# Side-chain changes in a minibinder for a Sphingomonadaceae exonuclease domain-containing protein

The target is an exonuclease domain-containing protein from Sphingomonadaceae.

Target sequence: MSCPALIDFEASCLPEYGQSYPIEVAVARIDGSNRAWLIRPAEAWRYWDWSDEAEKLHGITQQMLDDEGLPPEQVLAEMAEFVAGCPVYADADLDQYWLEVLCQATGTRLPFPVHYLGEYLKEGGYTRPQVVAALEEAKRRLPKEHLAREDAKRLAMVVRLLVDGEVG

Starting 78-residue binder: EPRVDDDVEWALLFAGARYPEVAETFEELVESGELADLSFDGKVLSFLDEDGRELAAVKVAPHPKSFRDLVRKLRRLR

The two are predicted to dock like this:
């Protein structure tokens, strides 16, 4: 099973601005499959920070999390099942941080490590022009921004395009 | 031509792709000659001028959202 997966989180705020918790997570594999979960805030996060500025960008309200969010332990279980042992990458290491926050709230072990996508691409020998071309093509195909599902799908498409040699 | 640490180069590329304001601000700083260095020291992501002065900084790893917030912080100070 070597179908890379890309993960993206939305959070209540950036960790610089306070106690930050995950509110949405999405995973997309390079085969095109994807899932997204809204995360019902854990009791441990009850007084953690919420950024109105971040909310304006991602559009997720605390009411949506209460109404539609799944318990953190259910999100972790379903996400681990969806990942199914595939290597998981993110475009930065903050996604590893938020996965850890989610795990700490549930008292569970990390279901998978989150690896940095940049390192993966560097080790794969892809040049900057190749990656730029893949990013542009992926944005052309998936232009909708600021949703975790779409952001994860776009990253997965970038990797697929590079692996398949379809840009460049 | 500013110096960009290898560790942050890909993160900046991803940030510019997600957030046009990041790409625009970076290009403006390059064209004006204000930006000399973009670095991450393991704790702080910084835009620096040629004298090593901090144009803007955030205490988080290089991530597209961190670059977006760094850029917004910079624009508020200007």
């Amino acid at each position: 099973m070597s179908c890379p997966a890309l993960i993206d989180f939305e959070a209540s705020c950036l960790p610089e601005y306070g106690q930050s918790y995950p509110i949405e997570v999405a995973v997309a594999r390079i085969d095109g499959s994807n899932r997204a979960w809204l995360i019902r805030p854990a009791e441990a996060w009850r007084y953690w920070d919420w950024s109105d500025e971040a909310e304006k960008l991602h559009g997720i309200t605390q009411q949506m999390l209460d109404d539609e969010g799944l318990p953190p332990e259910q999100v972790l279980a379903e996400m681990a099942e969806f990942v199914a042992g595939c290597p998981v990458y993110a475009d930065a290491d903050l996604d590893q941080y938020w996965l850890e926050v989610l795990c700490q709230a549930t008292g569970t072990r990390l279901p998978f490590p989150v690896h940095y996508l940049g390192e993966y691409l560097k080790e794969g020998g892809y040049t900057r022009p190749q990656v730029v071309a893949a990013l542009e093509e992926a944005k052309r195909r998936l232009p909708k921004e600021h949703l975790a599902r779409e952001d994860a799908k776009r990253l997965a498409m970038v990797v697929r395009l590079l692996v398949d040699g379809e840009v460049g | 031509e500013p110096r960009v640490d290898d560790d942050v180069e890909w993160a900046l590329l991803f940030a510019g792709a997600r957030y046009p304001e990041v790409a625009e601000t970076f290009e403006e700083l390059v064209e004006s000659g204000e930006l000399a260095d973009l670095s991450f020291d393991g704790k702080v992501l910084s835009f620096l001028d040629e004298d090593g002065r901090e144009l803007a900084a955030v205490k988080v790893a290089p991530h597209p959202k961190s670059f977006r917030d760094l850029v917004r912080k910079l624009r508020r100070l200007r």

The structures and binding effects described here, however plausible, are computed rather than measured.

## The edge of helix 3

Binder R68 rests against target L57. Would the R68M variant be preferred over the starting design for engaging the target?

Yes, it is predicted to bind better. M68 still lies against L57, while binder K59 gains contact with target E16, including a backbone hydrogen bond, and binder V60 meets target L94. An uncharged, flexible side chain probably suits the nonpolar leucine better than arginine does. R68M is carried forward.

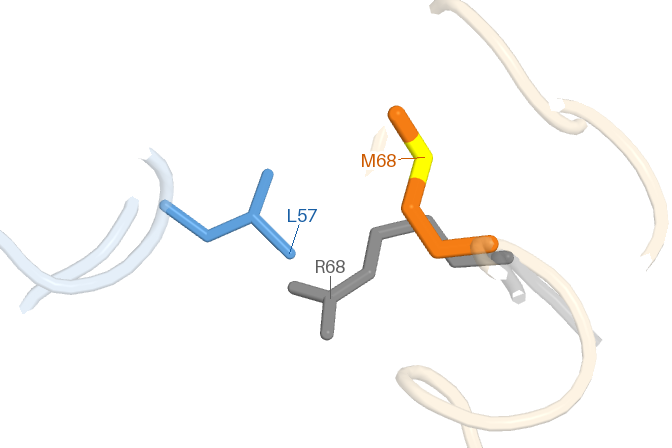
R68M beside target L57, with the old side chain in gray, the new one in orange and the target in blue. Dashes in these pictures mark polar contacts in a single prediction; some don't hold up in repeat predictions, and the text doesn't count them.

## The binding face of helix 1

Binder R18 forms salt bridges with target D8, D91 and D151. How would you describe the impact of R18N on binding?

Negative, according to the prediction. The model cannot place N18 reliably, so its contacts are unknown. A short, neutral amide is presumably a poor substitute for a long, positive side chain among these aspartates.

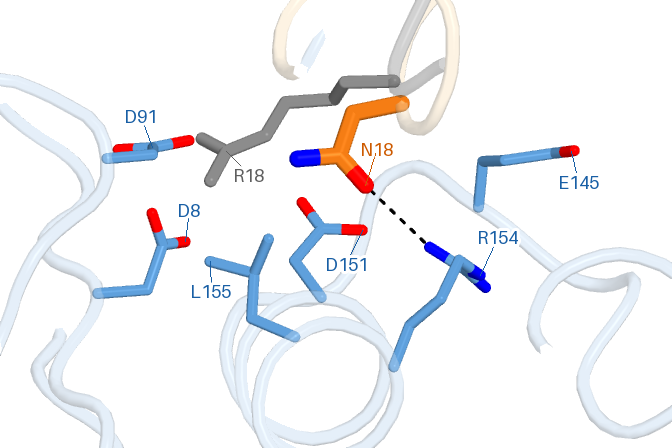
R18N with target D8, D91, D151 and their neighbors.

Binder L13 sits on a nonpolar patch made of target V131, V132 and L135. What's the likely effect of L13F?

A loss in binding is predicted. F13 touches the same residues, so the contacts alone do not explain the result. The rigid ring may fit this surface less well than the smaller, branched leucine.

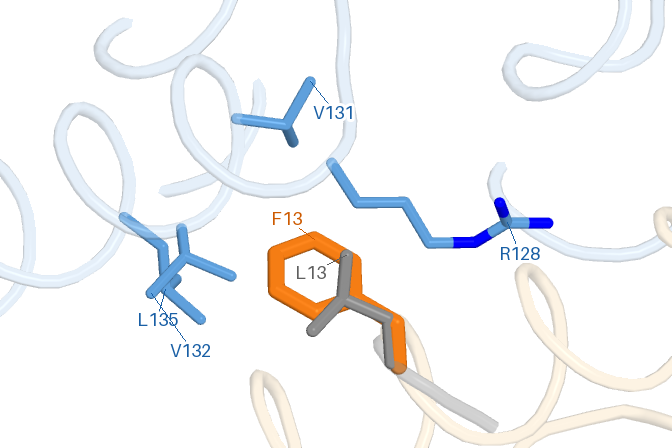
L13F beside target R128, V131, V132 and L135.

Binder F14 nestles against target D91, Y116, L117, G118 and L121. Would the F14E variant be preferred over the best design so far?

No, it is predicted to bind far worse. The position of E14 is uncertain. The likely problem is that an aromatic ring in largely nonpolar surroundings gives way to a negative charge, which is costly to bury and could repel target D91.

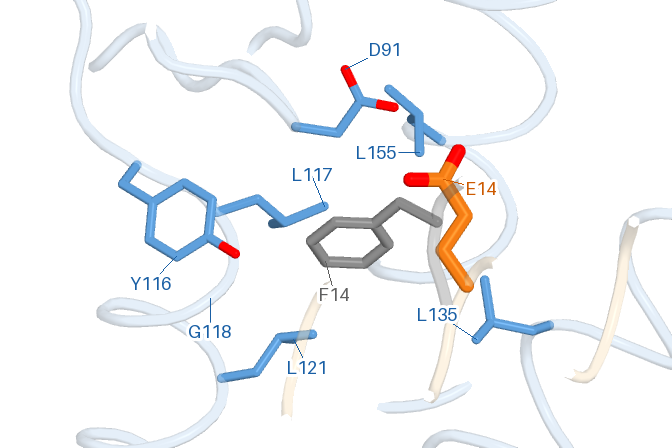
F14E among target D91, Y116, L117, G118 and L121.

How would you describe the impact of R18H, which replaces the same binder arginine that pairs with target D8, D91 and D151?

Negative, with weaker binding expected. H18 hydrogen-bonds to D91 and D151 and lies against the latter, but the salt bridges are gone. Histidine is shorter than arginine and mostly neutral, so this result and R18N together suggest that the site favors reach and positive charge.

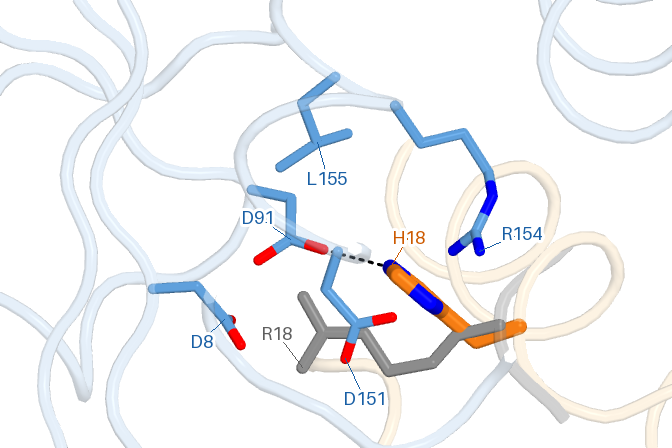
R18H near target D8, D91, D151 and R154.

## Helix 3 and the loop leading into it

Binder K65 makes a salt bridge with target E10. What's the likely effect of K65W?

Likely a loss in modelled binding. W65 hydrogen-bonds to the backbone of target F9 and presses against target A11, C13, L14 and W98. The binder shifts, bringing its W10 to target Y116 and its L13 to target R128. Binder R18 loses its salt bridges to target D8 and D91 and approaches the positive target R154. Accommodating the bulky ring may cost more than its new contacts return.

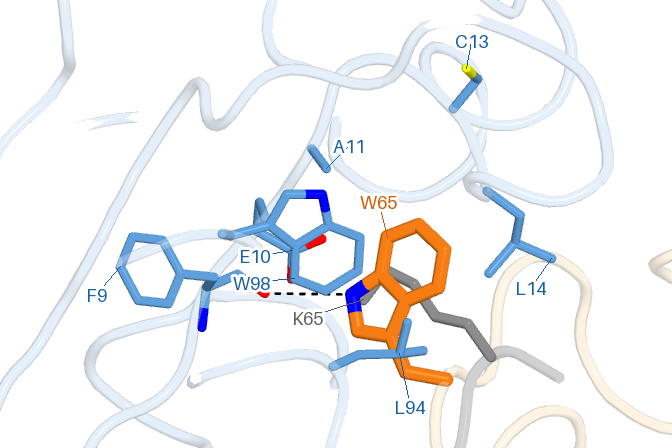
K65W with target F9, E10, A11, C13, L14 and W98.

Binder F67 has no lasting contact with the target. Would the F67V variant be preferred over the best design so far?

Yes, it is predicted to bind far better. V67 makes no lasting contact either, but the binder settles differently on the target. Binder D6 gains a salt bridge with target R128 and binder W10 meets target Y116, although binder D7 nears the similarly charged target E119.

Binder R18 gives up its bridges to target D8 and D91, as it does with K65W, so that loss alone does not decide the outcome. The smaller valine may act indirectly, by altering how helix 3 sits within the binder. The design carried forward is R68M/F67V.

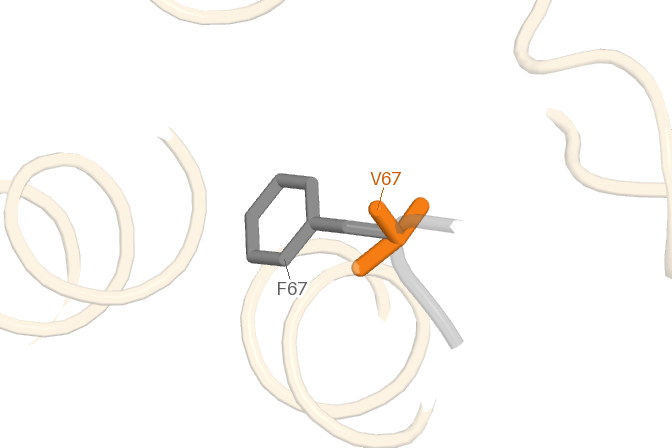
F67V, with no target residue close enough to be drawn.

In this arrangement, binder K73 forms a salt bridge with target D93 and leans on target Y116. How would you describe the impact of K73G?

Strongly negative, the prediction says. G73 keeps neither interaction. Binder K65, M68 and R72 also lose contacts, while binder F40 and D69 gain some. Removing the charge pair probably hurts, and glycine's flexibility may also loosen the helix.

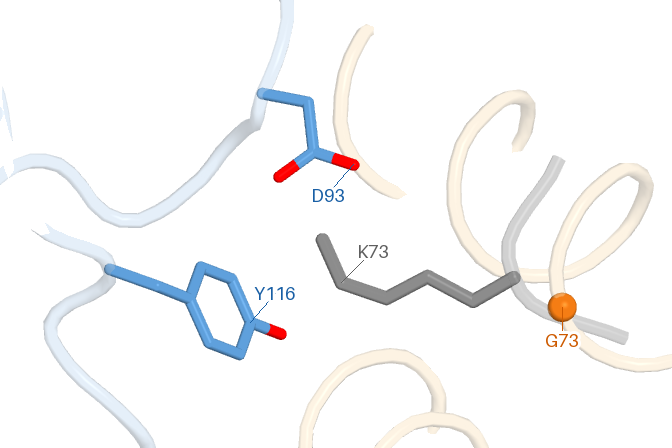
K73G beside target D93 and Y116.

Binder D69 touches target A92 and hydrogen-bonds to the backbone of target D93, close to that residue's negative charge. What's the likely effect of D69S?

Binding is expected to weaken. S69 keeps the contact with A92 but loses the hydrogen bond, which appears to be worth more than relief from the charge repulsion.

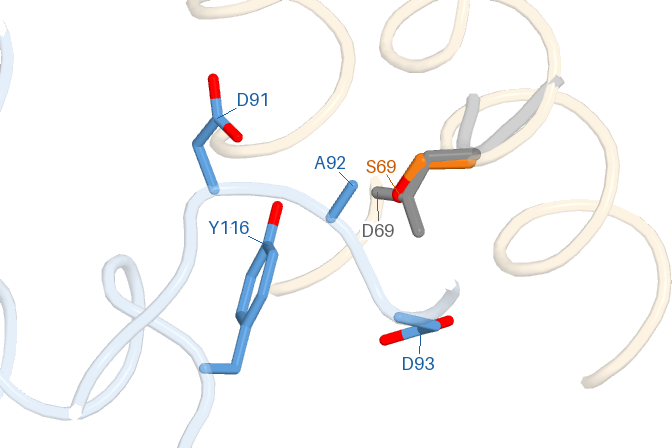
D69S near target D91, A92, D93 and Y116.

Would the D69A variant, which puts a methyl side chain in place of that aspartate beside target A92 and D93, be preferred over the best design so far?

No, the best design so far is predicted to bind better. A69 touches only A92, and target D93 swaps its salt-bridge partner from binder K73 to binder R72. Alanine favors helices, but like serine it fails to keep the backbone hydrogen bond, a plausible cause of both losses.

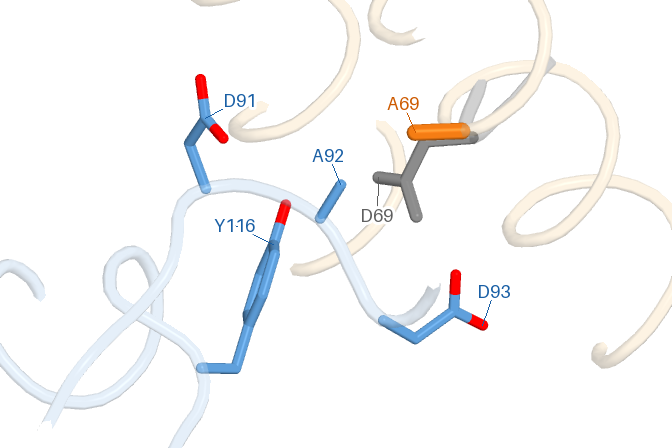
D69A near target D91, A92, D93 and Y116.

Binder P64, in the loop just before helix 3, only grazes target L14. How would you describe the impact of P64D?

Positive, with stronger binding predicted. D64 also only grazes L14. Elsewhere, binder F40 meets target L14, and target R128 trades its salt bridges with binder D6 and E9 for one with binder E27. Aspartate often stabilizes the start of a helix and may do so here, though the local contacts offer no explanation. R68M/F67V/P64D becomes the best design so far.

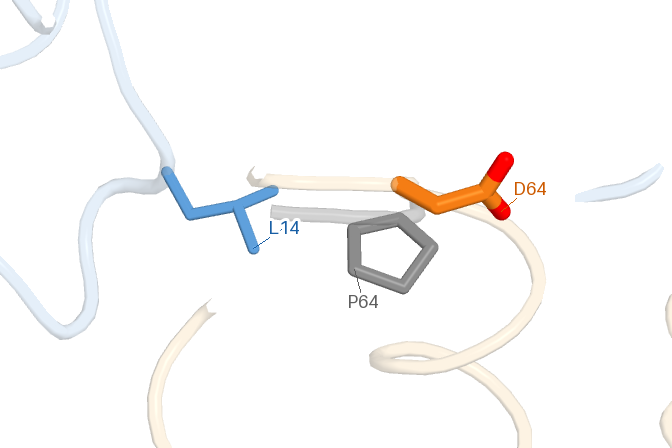
P64D beside target L14.

Binder L77, at the far end of helix 3, makes no consistent contact with the target. What's the likely effect of L77N?

Likely no real difference in computed binding. N77 does not engage the target either, which may be why a polar side chain is tolerated. The design keeps L77.

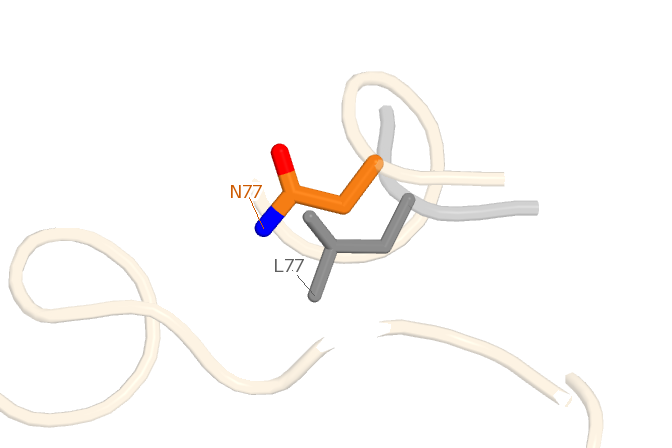
L77N, with no target residue near enough to appear.

Binder K65 now forms salt bridges with target D8 and D95, hydrogen-bonds to the backbone of target F9 and lies along target W98. Would the K65V variant be preferred over the best design so far?

No; the two are predicted to bind about equally well. V65 exchanges the polar interactions for nonpolar contact with target L94 and W98, and binder F14 loses touch with target L135. The new packing may roughly offset what is lost. K65 stays.

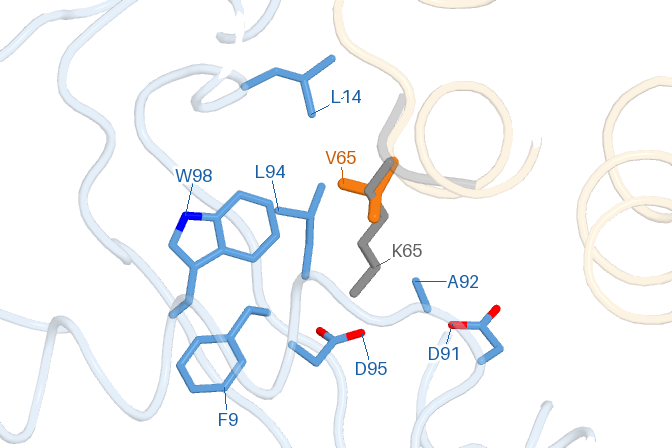
K65V among target F9, L94, D95 and W98.

## The loops near target H146

Binder A61 lightly brushes target L57 and H146. How would you describe the impact of A61S?

Negligible, as far as the prediction goes. S61 settles against L57, while binder H63 loses contact with target S51. These small adjustments may cancel, and the change is not kept.

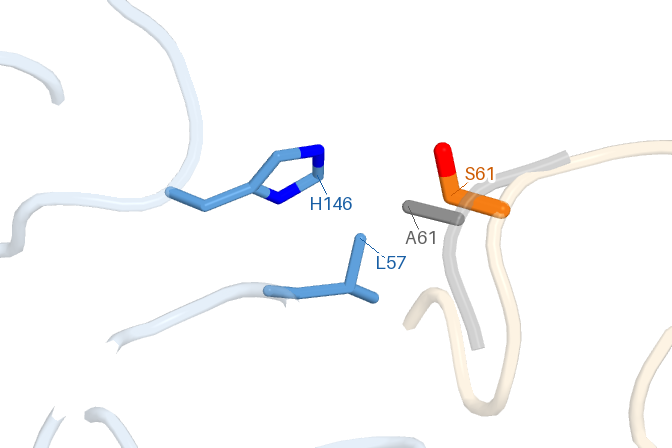
A61S with target L57 and H146.

Binder Y19, just after helix 1, makes only glancing contact with target H146. What's the likely effect of Y19L?

A large loss in binding is predicted. L19 has no persistent target contact, binder F14 parts from target L135, and binder P62 parts from target L57. There are gains too, including hydrogen bonds from binder R18 to target H146 and from binder H63 to target S51. The contacts do not readily explain so large a drop; the tyrosine may support the binder's own shape.

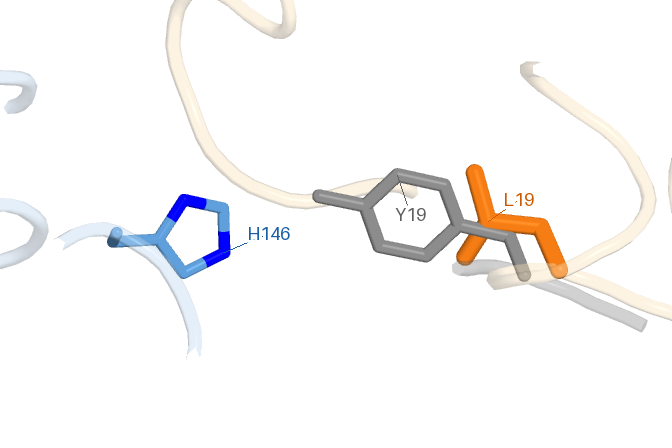
Y19L beside target H146.

## The interface as a whole

The best design overall is R68M/F67V/P64D, which is predicted to bind far better than the starting design and has a confidently modelled interface.

Its sequence: EPRVDDDVEWALLFAGARYPEVAETFEELVESGELADLSFDGKVLSFLDEDGRELAAVKVAPHDKSVMDLVRKLRRLR

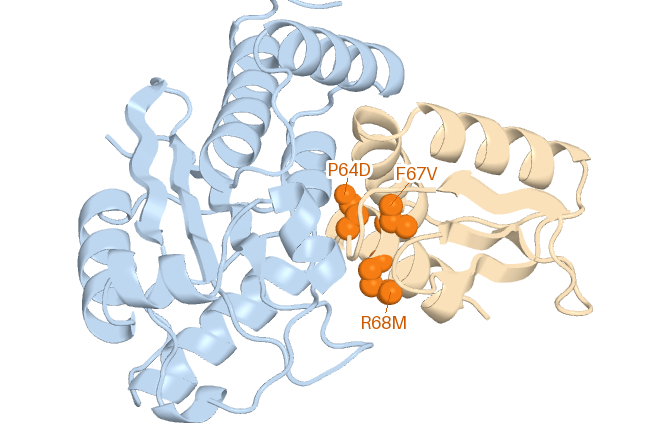
The whole complex, with the target in pale blue, the binder in pale orange and the R68M/F67V/P64D side chains as orange spheres.

What does this target want from a binder?

On helix 1, the predictions favor nonpolar side chains against the target surface running from Y116 to L135. Binder F14 and the untested W10 supply aromatic rings, and leucine is preferred to phenylalanine at position 13. Position 18 favors a long, positive arginine, which pairs with target E145 and D151 in the best design.

On helix 3, they favor methionine at 68, which ends up against target L14, E16, Y17 and L94. Binder D69 and K73 engage target D93 through its backbone and its charge, respectively. Position 65 accepts lysine or valine. With little or no direct contact, valine at 67, aspartate at 64 and tyrosine at 19 are also preferred.

The changes to avoid, by these predictions, are a negative charge at binder position 14, shorter neutral residues at 18 or 69, glycine at 73 and leucine at 19. Bulky rings at 13 and 65 also fare worse, though both are tested only before F67V repositions the binder.